# Side-chain swaps in a nanobody against a bacterial toxin

The target is a bacterial toxin, or possibly one domain of it: MSEFDWNDEKNLFLEKTRGIGFEDVVFHIHNGDVLDVIRHPDKDRYPNQNIIILNVEGYVYLVPYVKEKGTRFLKTIIPSRKATREYLA

The binder starts as this nanobody, numbered sequentially like the target: QVQLAETGGGLVQPGGARTLSCAASESVEDFELMGWYRQAPGKPRELVAEILWGGRTNYGDSLKGRFTISRDNAANTVNLQMNNLAPEDTALYYCNAGEEENYQLRNYWGQGTQVTVSS

Structure prediction before any mutation:
């Protein structure tokens, strides 16, 4: 059972359109670049999601995931100006 | 609601150049990403170029070197310089912008501007 998993089509989309994929996320998680982990504040729409606040070379990405039997299923990778300013000022 | 307006399309000769501009109803500095996609008849929409808030750029396959994306904060536009145009560059070109709000990425699209490269 892998520590992380994701949808392969989503991973290709993110690599093509944002220049970052879930393998990059895993690398930075293991590199100690996690700044915070929060519960998704919209519990009605996303009742079981958590969000990794990730520093990627000076820019912050939000990585929503769900937890399934010790595996974190990564949903997407969202760049955030607001989080960059909040966490890396 | 965010509105995007593309300008600069039209007919161009092979080997020619053209600049597309995208004006936004909000400051272009407020988006996490802005960019250009294109769609030729019978083909899927594909990435041409995008620029992230921090200035990092991404280009579609084989377009880097011919196409250059830039952000003009004074004019409040994102621009696509296209050089050495060929008939295969004929397409409807769309501006795209993405904004992170409440831990979600919202995408906005323009109506598109046609670029036609004649032979």
């Amino acid at each position: 059972m892998s520590e992380f998993d994701w949808n392969d089509e989503k991973n290709l989309f993110l690599e093509k359109t944002r220049g970052i994929g879930f393998e990059d996320v895993v690398f930075h998680i293991h590199n100690g670049d996690v700044l915070d982990v929060i519960r998704h504040p919209d519990k009605d729409r996303y009742p079981n999601q958590n969000i990794i606040i990730l520093n990627v070379e000076g820019y912050v990405y939000l990585v929503p995931y769900v937890k399934e039997k010790g595996t974190r299923f990564l949903k997407t990778i969202i760049p955030s100006r607001k989080a960059t300013r909040e966490y890396l000022a | 609601q965010v509105q995007l307006a593309e300008t600069g399309g039209g007919l161009v000769q092979p080997g020619g150049a053209r600049t597309l501009s995208c004006a936004a109803s909000e400051s272009v500095e407020d988006f996490e990403l802005m960019g250009w996609y294109r769609q030729a008849p019978g083909k899927p929409r594909e990435l041409v170029a995008e620029i992230l808030w921090g200035g990092r750029t991404n280009y579609g396959d084989s377009l880097k070197g011919r196409f250059t994306i830039s952000r003009d904060n004074a004019a409040n536009t994102v621009n696509l310089q296209m050089n050495n145009l060929a008939p295969e560059d004929t397409a409807l070109y769309y501006c795209n912008a993405g904004e992170e709000e409440n831990y979600q990425l919202r995408n906005y699209w323009g109506q598109g501007t046609q670029v036609t490269v004649s032979s």

Every structure and outcome here is a model's prediction, and none comes from an experiment.

## 1. Trp53→Glu + Glu100→His + Gln104→Tyr

In the starting nanobody, our baseline, Trp53 rests against the target's Tyr59 and Arg81. Binder Glu100 lies against target Leu62 and Ile78 and hydrogen-bonds to Ser80, while binder Gln104 meets target Tyr46. Do these swaps bring about stronger binding?

No, predicted binding weakens sharply, and the baseline stays. The candidate cannot be placed reliably on the toxin, so there are no contacts to show which swap is responsible.

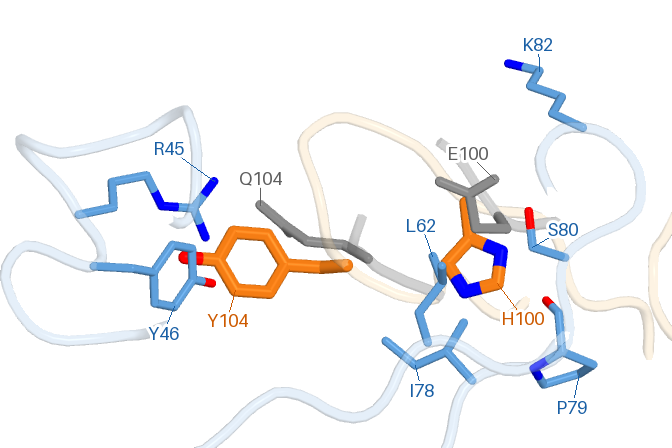
Glu100→His and Gln104→Tyr laid onto the baseline pose near target Tyr46, Leu62 and Ser80, with old side chains gray, new ones orange and target residues blue. Here and below, any dashes link polar atoms that lie close in one sampled model; the text counts only contacts that most of the models share.

## 2. Glu50→Asp + Gln104→Glu

Binder Glu50 leans on target Thr17, and binder Gln104 on target Tyr46. For binding, is this candidate an upgrade or a downgrade?

A predicted upgrade, and it becomes the baseline. The shorter Asp50 only grazes Thr17, but Glu104 forms a salt bridge with target Arg45 and a hydrogen bond to Tyr46. The new charge pair is a plausible reason, though neither swap is tested alone.

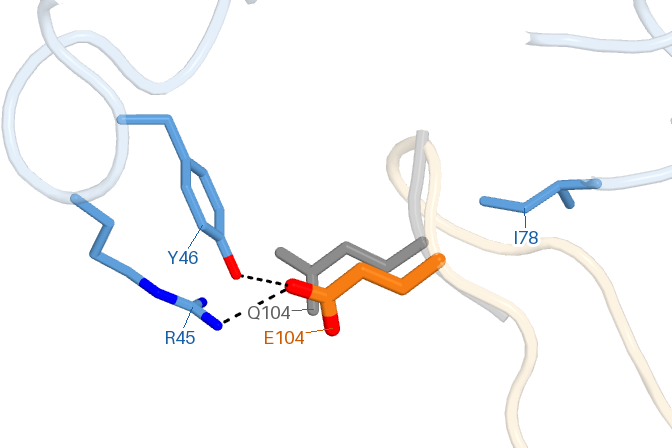
Gln104→Glu beside target Arg45, Tyr46 and Ile78.

## 3. Asp30→Tyr + Leu33→Phe + Leu105→Pro

Binder Asp30 forms a salt bridge with target Arg81, while Leu33 and Leu105 touch the target's Arg18 and Ile78, respectively. Is there any binding penalty for replacing them?

Yes, a large predicted penalty, and the nanobody sits differently. Its Tyr30 hydrogen-bonds to target Arg18 and meets Ile78 and Pro79, while its Phe33 and Pro105 find no lasting partner. The larger rings or proline's constrained backbone may not suit the earlier fit.

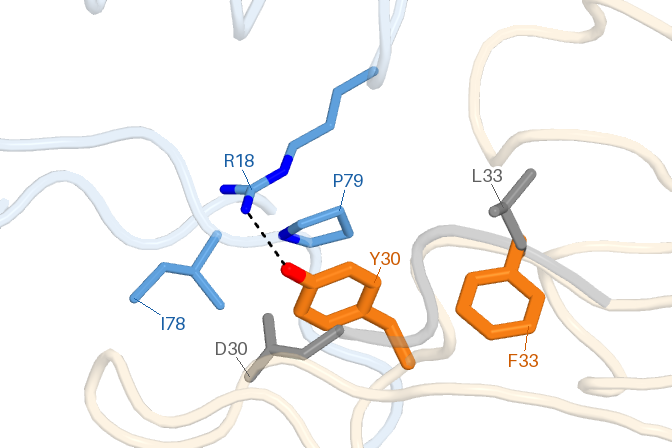
Asp30→Tyr and Leu33→Phe near target Arg18, Ile78 and Pro79, with the old binder laid onto the new pose.

## 4. Glu32→Tyr + Trp53→Asp

Binder Glu32 lies along target Pro79, Ser80 and Arg81, hydrogen-bonding to Tyr59 and the Arg81 backbone. Binder Trp53 also rests on Arg81. Does this pair of swaps strengthen binding?

No, computed binding is far weaker, and no dependable pose emerges. Tyrosine probably cannot reproduce the hydrogen bonds of a carboxylate, although the change at 53 may contribute too.

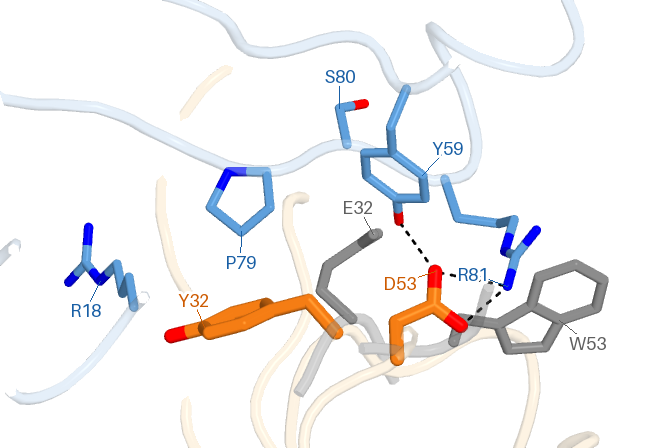
Glu32→Tyr and Trp53→Asp with target Tyr59, Pro79, Ser80 and Arg81.

## 5. Asp30→Ser + Leu52→Ile

Binder Asp30 pairs with the charge of target Arg81, and binder Leu52 just brushes target Tyr61. Should we expect an upgrade or a downgrade?

Neither: the prediction is a sideways move, and the baseline stays. Ser30 makes a backbone hydrogen bond to Arg81, and Ile52 still only brushes Tyr61. The salt bridge at 30 therefore seems dispensable, at least in this pairing.

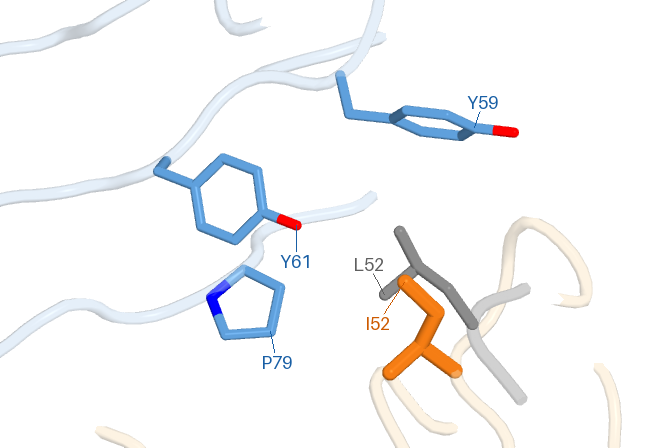
Leu52→Ile near target Tyr59, Tyr61 and Pro79.

## 6. Glu32→Arg + Glu100→Val

Both binder glutamates grip the same target loop, Glu32 hydrogen-bonding to the Arg81 backbone and Glu100 to Ser80. Is there a binding penalty for giving them up?

Yes, a severe one is predicted, and the nanobody's placement becomes uncertain. Arginine would bring positive charge toward target Arg81, and valine's side chain cannot hydrogen-bond. Either could account for the loss.

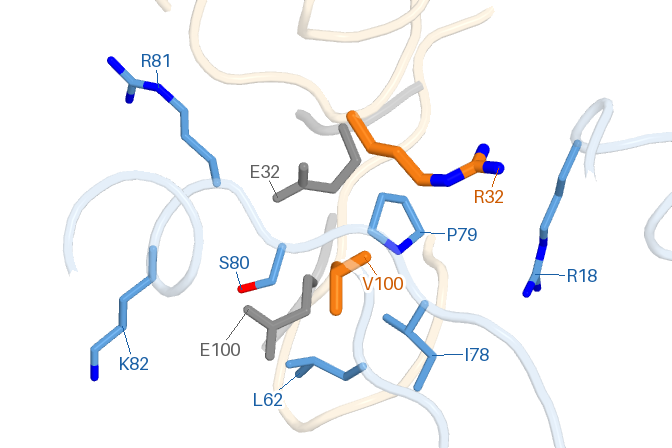
Glu32→Arg and Glu100→Val beside the target stretch from Ile78 to Lys82.

## 7. Tyr103→Phe + Leu105→Gln

Binder Tyr103 nestles into a hydrophobic patch made of target Ile38, Pro41, Ile51 and Leu62. Binder Leu105 covers target Ile78. Do these swaps yield tighter binding than the baseline's?

No, modelled binding falls steeply. Phe103 keeps the same neighbours, whereas Gln105 leaves Ile78 for target Arg18. That suggests the lost hydrophobic contact at 105 matters, though a role for the tyrosine hydroxyl cannot be excluded.

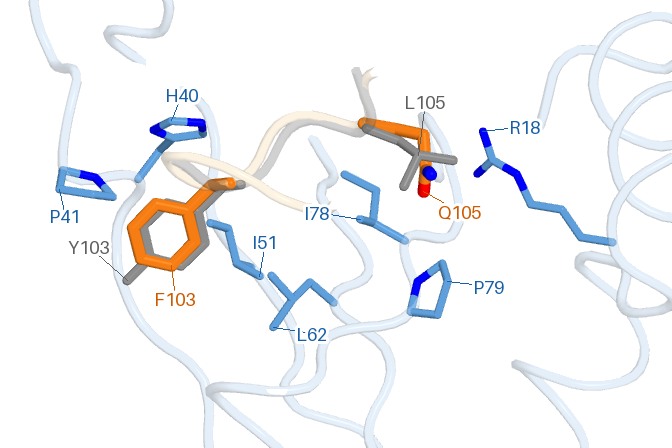
Tyr103→Phe and Leu105→Gln among target Arg18, Pro41, Ile51, Leu62 and Ile78.

## 8. Leu52→Ile + Trp53→Glu

In the binder's CDR2 loop, Leu52 skims target Tyr61 and Trp53 lies against target Arg81. Is changing both a step up or a step down?

A step up in predicted binding, and both swaps enter the baseline. Ile52 meets target Arg18, while Glu53 rests on target Tyr59 and hydrogen-bonds to Tyr61. Since Ile52 brings no gain in candidate 5, glutamate's polar contact is the likelier cause. Candidate 1 also carries Glu53, a reminder that a swap cannot be judged apart from its companions.

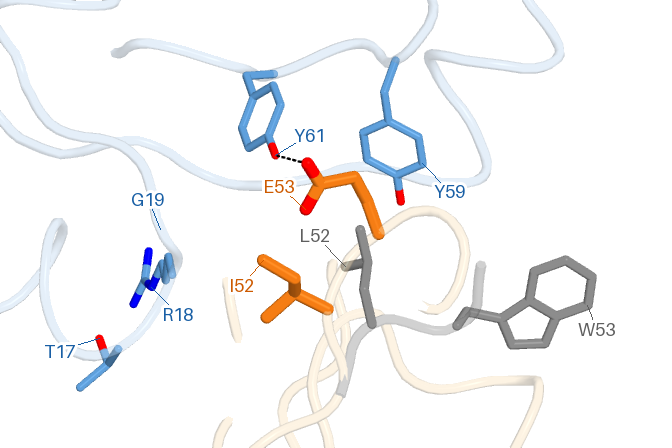
Leu52→Ile and Trp53→Glu near target Arg18, Tyr59 and Tyr61, with the old binder laid onto the new pose.

## 9. Tyr103→Gly + Leu105→Pro

Binder Tyr103 still fills the target's hydrophobic patch, and Leu105 still covers target Ile78. Does replacing them carry a binding cost?

Yes, a heavy computed cost, with no trustworthy pose. Glycine removes the ring entirely and proline restricts the backbone, so the CDR3 loop plausibly loses both its nonpolar surface and its shape.

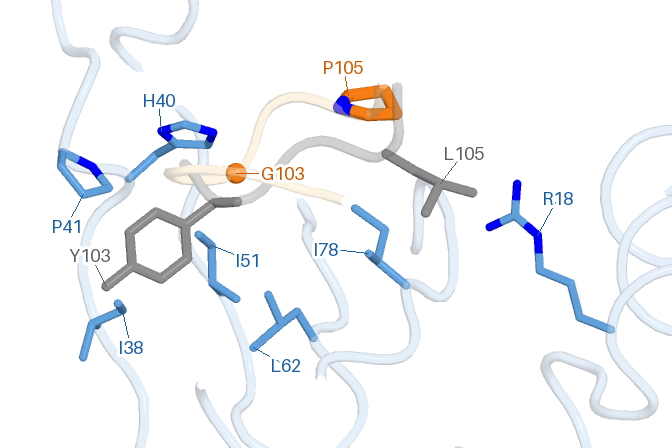
Tyr103→Gly and Leu105→Pro laid onto the baseline pose, by target Ile38, Pro41, Ile51, Leu62 and Ile78.

## 10. Tyr103→Arg + Leu105→Ile

The same contacts are at stake: binder Tyr103 on the hydrophobic patch and Leu105 on target Ile78. Do arginine and isoleucine bring stronger binding?

No, binding is predicted to be much weaker, and the pose shifts. Arg103 hydrogen-bonds to target His40 and, through backbone, to Lys10, while Ile105 lands on target Glu9, Lys10 and Phe13. A charged group probably suits the patch poorly, and the contacts made elsewhere do not appear to compensate.

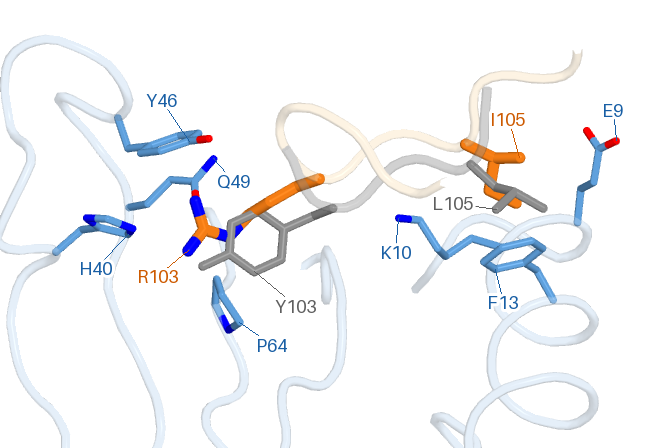
Tyr103→Arg and Leu105→Ile near target Glu9, Lys10, Phe13 and His40, with the old binder laid onto the new pose.

## 11. Asp30→Asn + Arg56→Tyr

Binder Asp30 holds target Arg81 through a salt bridge and a backbone hydrogen bond, while binder Arg56 scarcely reaches target Tyr61. Is this an upgrade or a downgrade?

A predicted downgrade. Asn30 keeps only the backbone bond, Tyr56 has no stable contact, and binder Glu32 stops pressing against Arg81. A looser fit around Arg81 may be responsible, but candidate 5 argues against blaming the lost charge alone.

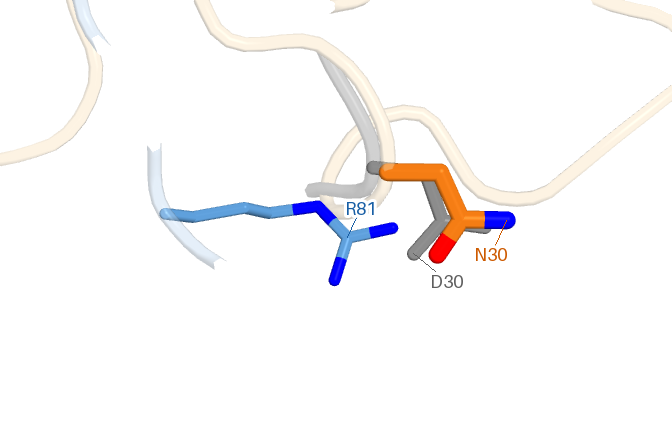
Asp30→Asn beside target Arg81.

## 12. Asp50→Glu + Glu53→Phe + Glu104→His

Binder Asp50 grazes target Thr17, and Glu53 engages target Tyr59 and Tyr61. Binder Glu104 pairs with target Arg45 and touches Tyr46, though it sits near the like-charged Asp42. Any binding penalty here?

Yes, a penalty is predicted. Glu50 reaches target Arg18, which binder Ile52 releases. Phe53 spreads over target Tyr59, Pro79, Ser80, Arg81 and Thr84, and binder Gly54 gains a backbone hydrogen bond to Tyr59. His104 retains only Tyr46. The added contacts apparently fail to repay the polar bonds the glutamates made.

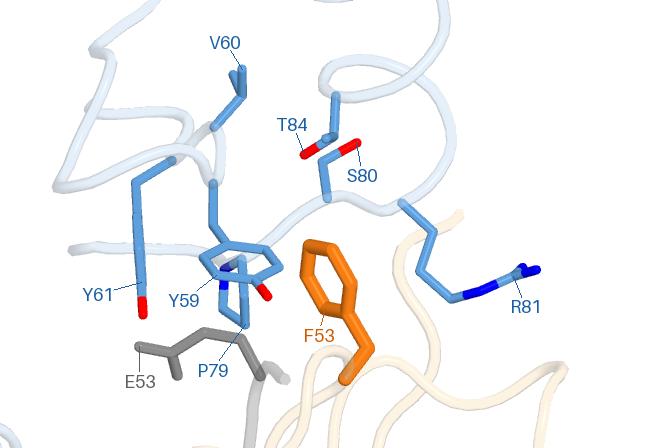
Glu53→Phe among target Tyr59, Tyr61, Pro79, Arg81 and Thr84.

## 13. Glu29→Gln + Asp30→Leu + Arg56→Ile

Binder Glu29 lightly touches target Arg81, which binder Asp30 holds by charge and a backbone bond. Binder Arg56 skims target Tyr61. Does removing these charges strengthen binding?

No, predicted binding weakens. Gln29 and Leu30 only brush Arg81, and Ile56 makes no persistent contact. Losing the backbone bond at 30 along with the salt bridge may matter, since the tolerated Ser30 has that bond.

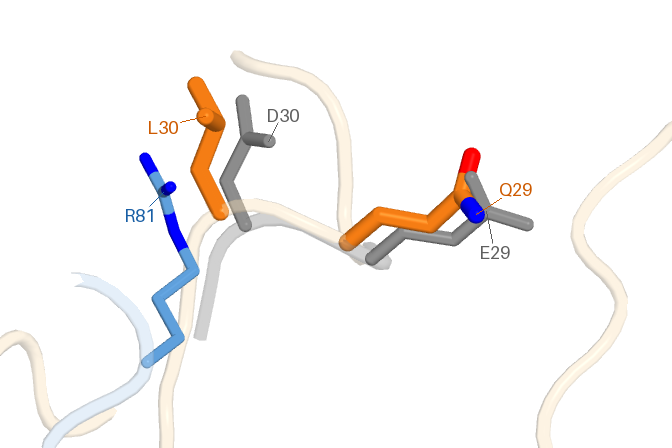
Glu29→Gln and Asp30→Leu next to target Arg81.

## 14. Glu29→Arg + Ile52→Thr

Binder Glu29 sits at the fringe of target Arg81, and binder Ile52 rests on target Arg18. Is this candidate a step up or down?

A step down, by prediction. Arg29 remains marginal, Thr52 only grazes target Tyr61, and binder Leu33 also loses Arg18. Binder Glu53 and Arg56 gain hydrogen bonds to target Tyr59 and the Gly19 backbone, respectively. The lost cover over Arg18, or the added positive charge near Arg81, may outweigh those gains.

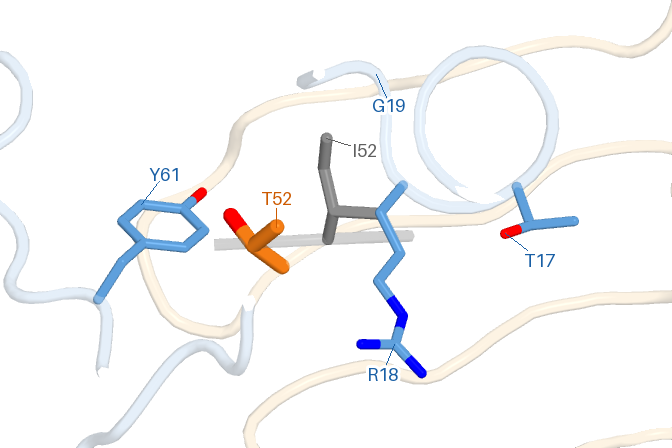
Ile52→Thr near target Thr17, Arg18, Gly19 and Tyr61.

## 15. Asn58→Tyr + Tyr103→Ala + Glu104→Asn

Binder Asn58 hovers by the target stretch from Lys16 to Gly19. Binder Tyr103 occupies the hydrophobic patch, and Glu104 pairs with target Arg45. Does binding pay a price for these swaps?

Yes, a steep predicted price. Tyr58 meets Gly19, and Asn104 trades the salt bridge for a hydrogen bond to target Asp42. Ala103 touches target Pro41 and Ile51 but no longer reaches Ile38 or Leu62. An underfilled patch and a missing charge pair are the likely causes.

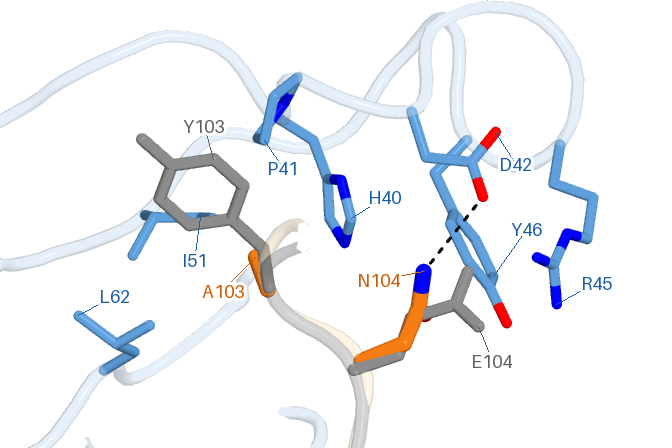
Tyr103→Ala and Glu104→Asn with target Pro41, Asp42, Arg45, Ile51 and Leu62.

## 16. Tyr103→Lys + Glu104→Asp

Again we start from binder Tyr103 in the patch and Glu104 against target Arg45 and Tyr46. Do a lysine and a shorter acid give stronger binding?

No, expected binding drops sharply, and no convincing pose is found. As with arginine, a charge at 103 probably mismatches the nonpolar surface. Aspartate may also fall short of Arg45.

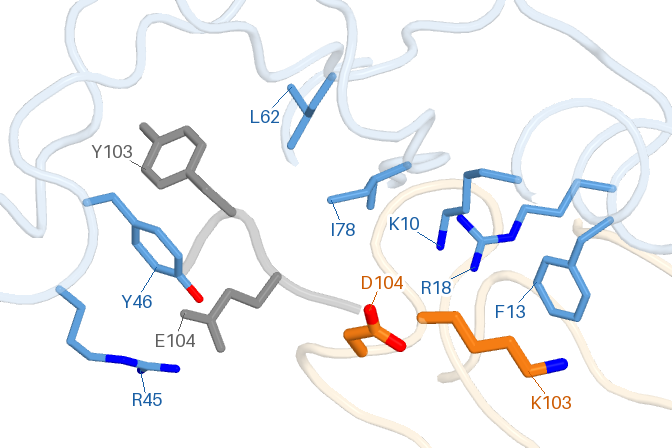
Tyr103→Lys and Glu104→Asp laid onto the baseline pose, near target Arg45, Tyr46, Leu62 and Ile78.

## 17. Glu53→Tyr + Asn58→Phe + Glu104→Phe

Binder Glu53 hydrogen-bonds to target Tyr61, Asn58 skirts target Lys16 to Gly19, and Glu104 pairs with target Arg45. Are aromatic rings here an upgrade or a downgrade?

A computed downgrade. Tyr53 lies against target Tyr59 and Arg81, and Phe58 against target Arg18 and Gly19, while binder Ile52 loses Arg18. Phe104 makes only glancing contacts. As in candidate 12, rings seem a poor exchange for these glutamates' polar bonds.

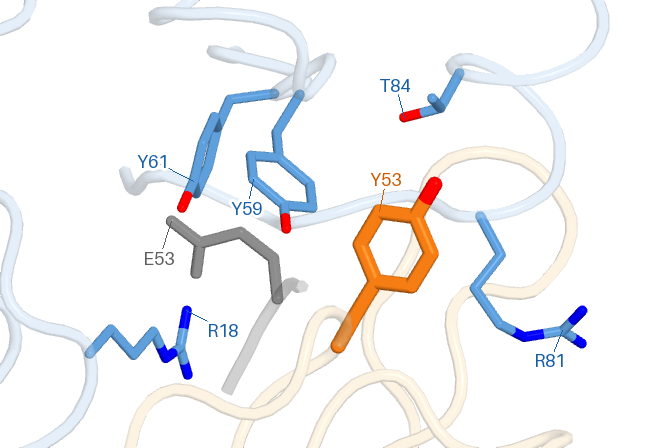
Glu53→Tyr among target Tyr59, Tyr61 and Arg81.

## 18. Ile52→Leu + Arg56→Met + Glu99→Lys

Binder Ile52 rests on target Arg18, Arg56 hardly reaches target Tyr61, and binder Glu99 has no consistent contact with the toxin. Any binding penalty from changing them?

None: the prediction is a bonus, and this becomes the baseline. Leu52 keeps Arg18, and Met56 settles on target Gly19. The unchanged binder Glu53 gains a hydrogen bond to target Tyr59 and a salt bridge with Arg81, so CDR2 may be better seated. Lys99 has no regular partner, so contacts cannot explain any part it plays.

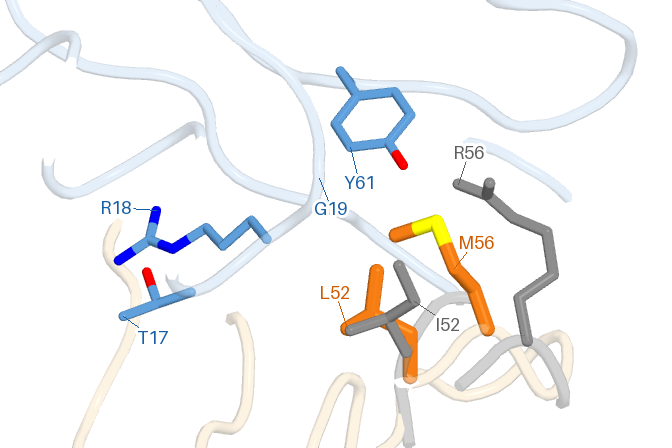
Ile52→Leu and Arg56→Met beside target Thr17, Arg18, Gly19 and Tyr61.

## 19. Glu53→Phe + Met56→Arg

Binder Glu53 now bonds with target Tyr59 and Arg81, and Met56 sits on target Gly19. Do these swaps bring about stronger binding than the baseline's?

No, predicted binding weakens, and the pose changes. Phe53 finds no lasting contact, and Arg56 merely brushes target Lys16. Removing the acid while adding positive charge probably unsettles CDR2 on this basic surface.

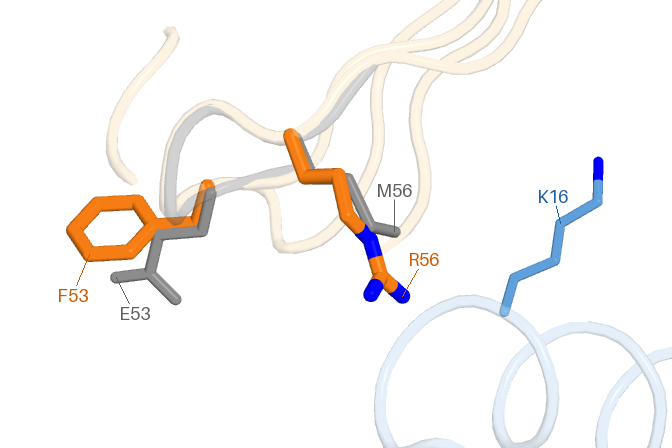
Glu53→Phe and Met56→Arg with target Lys16, the old binder laid onto the new pose.

## What does this target want from a binder?

The best design is candidate 18, predicted to bind far better than the start and modelled with a confident interface. It carries Glu50→Asp + Trp53→Glu + Arg56→Met + Glu99→Lys + Gln104→Glu, with position 52 back at leucine.

Its sequence is: QVQLAETGGGLVQPGGARTLSCAASESVEDFELMGWYRQAPGKPRELVADILEGGMTNYGDSLKGRFTISRDNAANTVNLQMNNLAPEDTALYYCNAGKEENYELRNYWGQGTQVTVSS

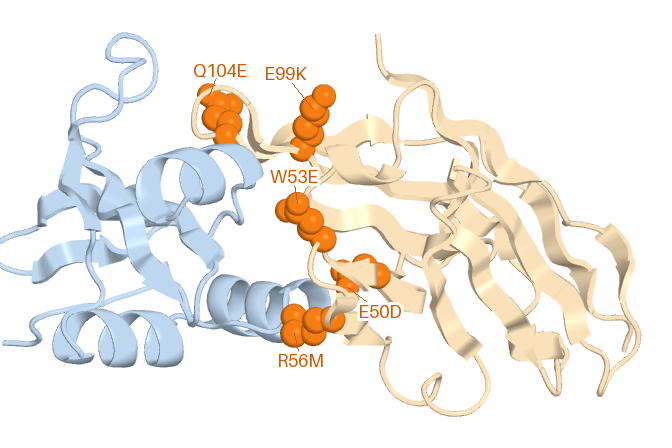
The whole final complex, with the target pale blue, the binder pale orange and side chains that differ from the start as orange spheres.

The predictions favor a hydrophobic anchor in CDR3, with binder Tyr103 on target Ile38, Pro41, Ile51 and Leu62, and binder Leu105 on target Ile78. Every candidate that alters either fares far worse, although none changes one alone.

Around that anchor, they favor glutamates with specific partners: binder Glu32 at the backbone of target Arg81, Glu100 at target Ser80, Glu53 at target Tyr59 and Arg81, and Glu104 at target Arg45. Nonpolar side chains complete the fit, with binder Leu33 and a leucine or isoleucine at 52 against target Arg18, and binder Met56 on target Gly19. Binder position 30 appears to accept serine as well as aspartate.

The predictions disfavor small or charged residues at binder position 103, proline or glutamine at 105, replacing the acids at 32 and 100, and trading those at 53 and 104 for aromatic rings. They reward contacts that match the target's local chemistry more than added bulk.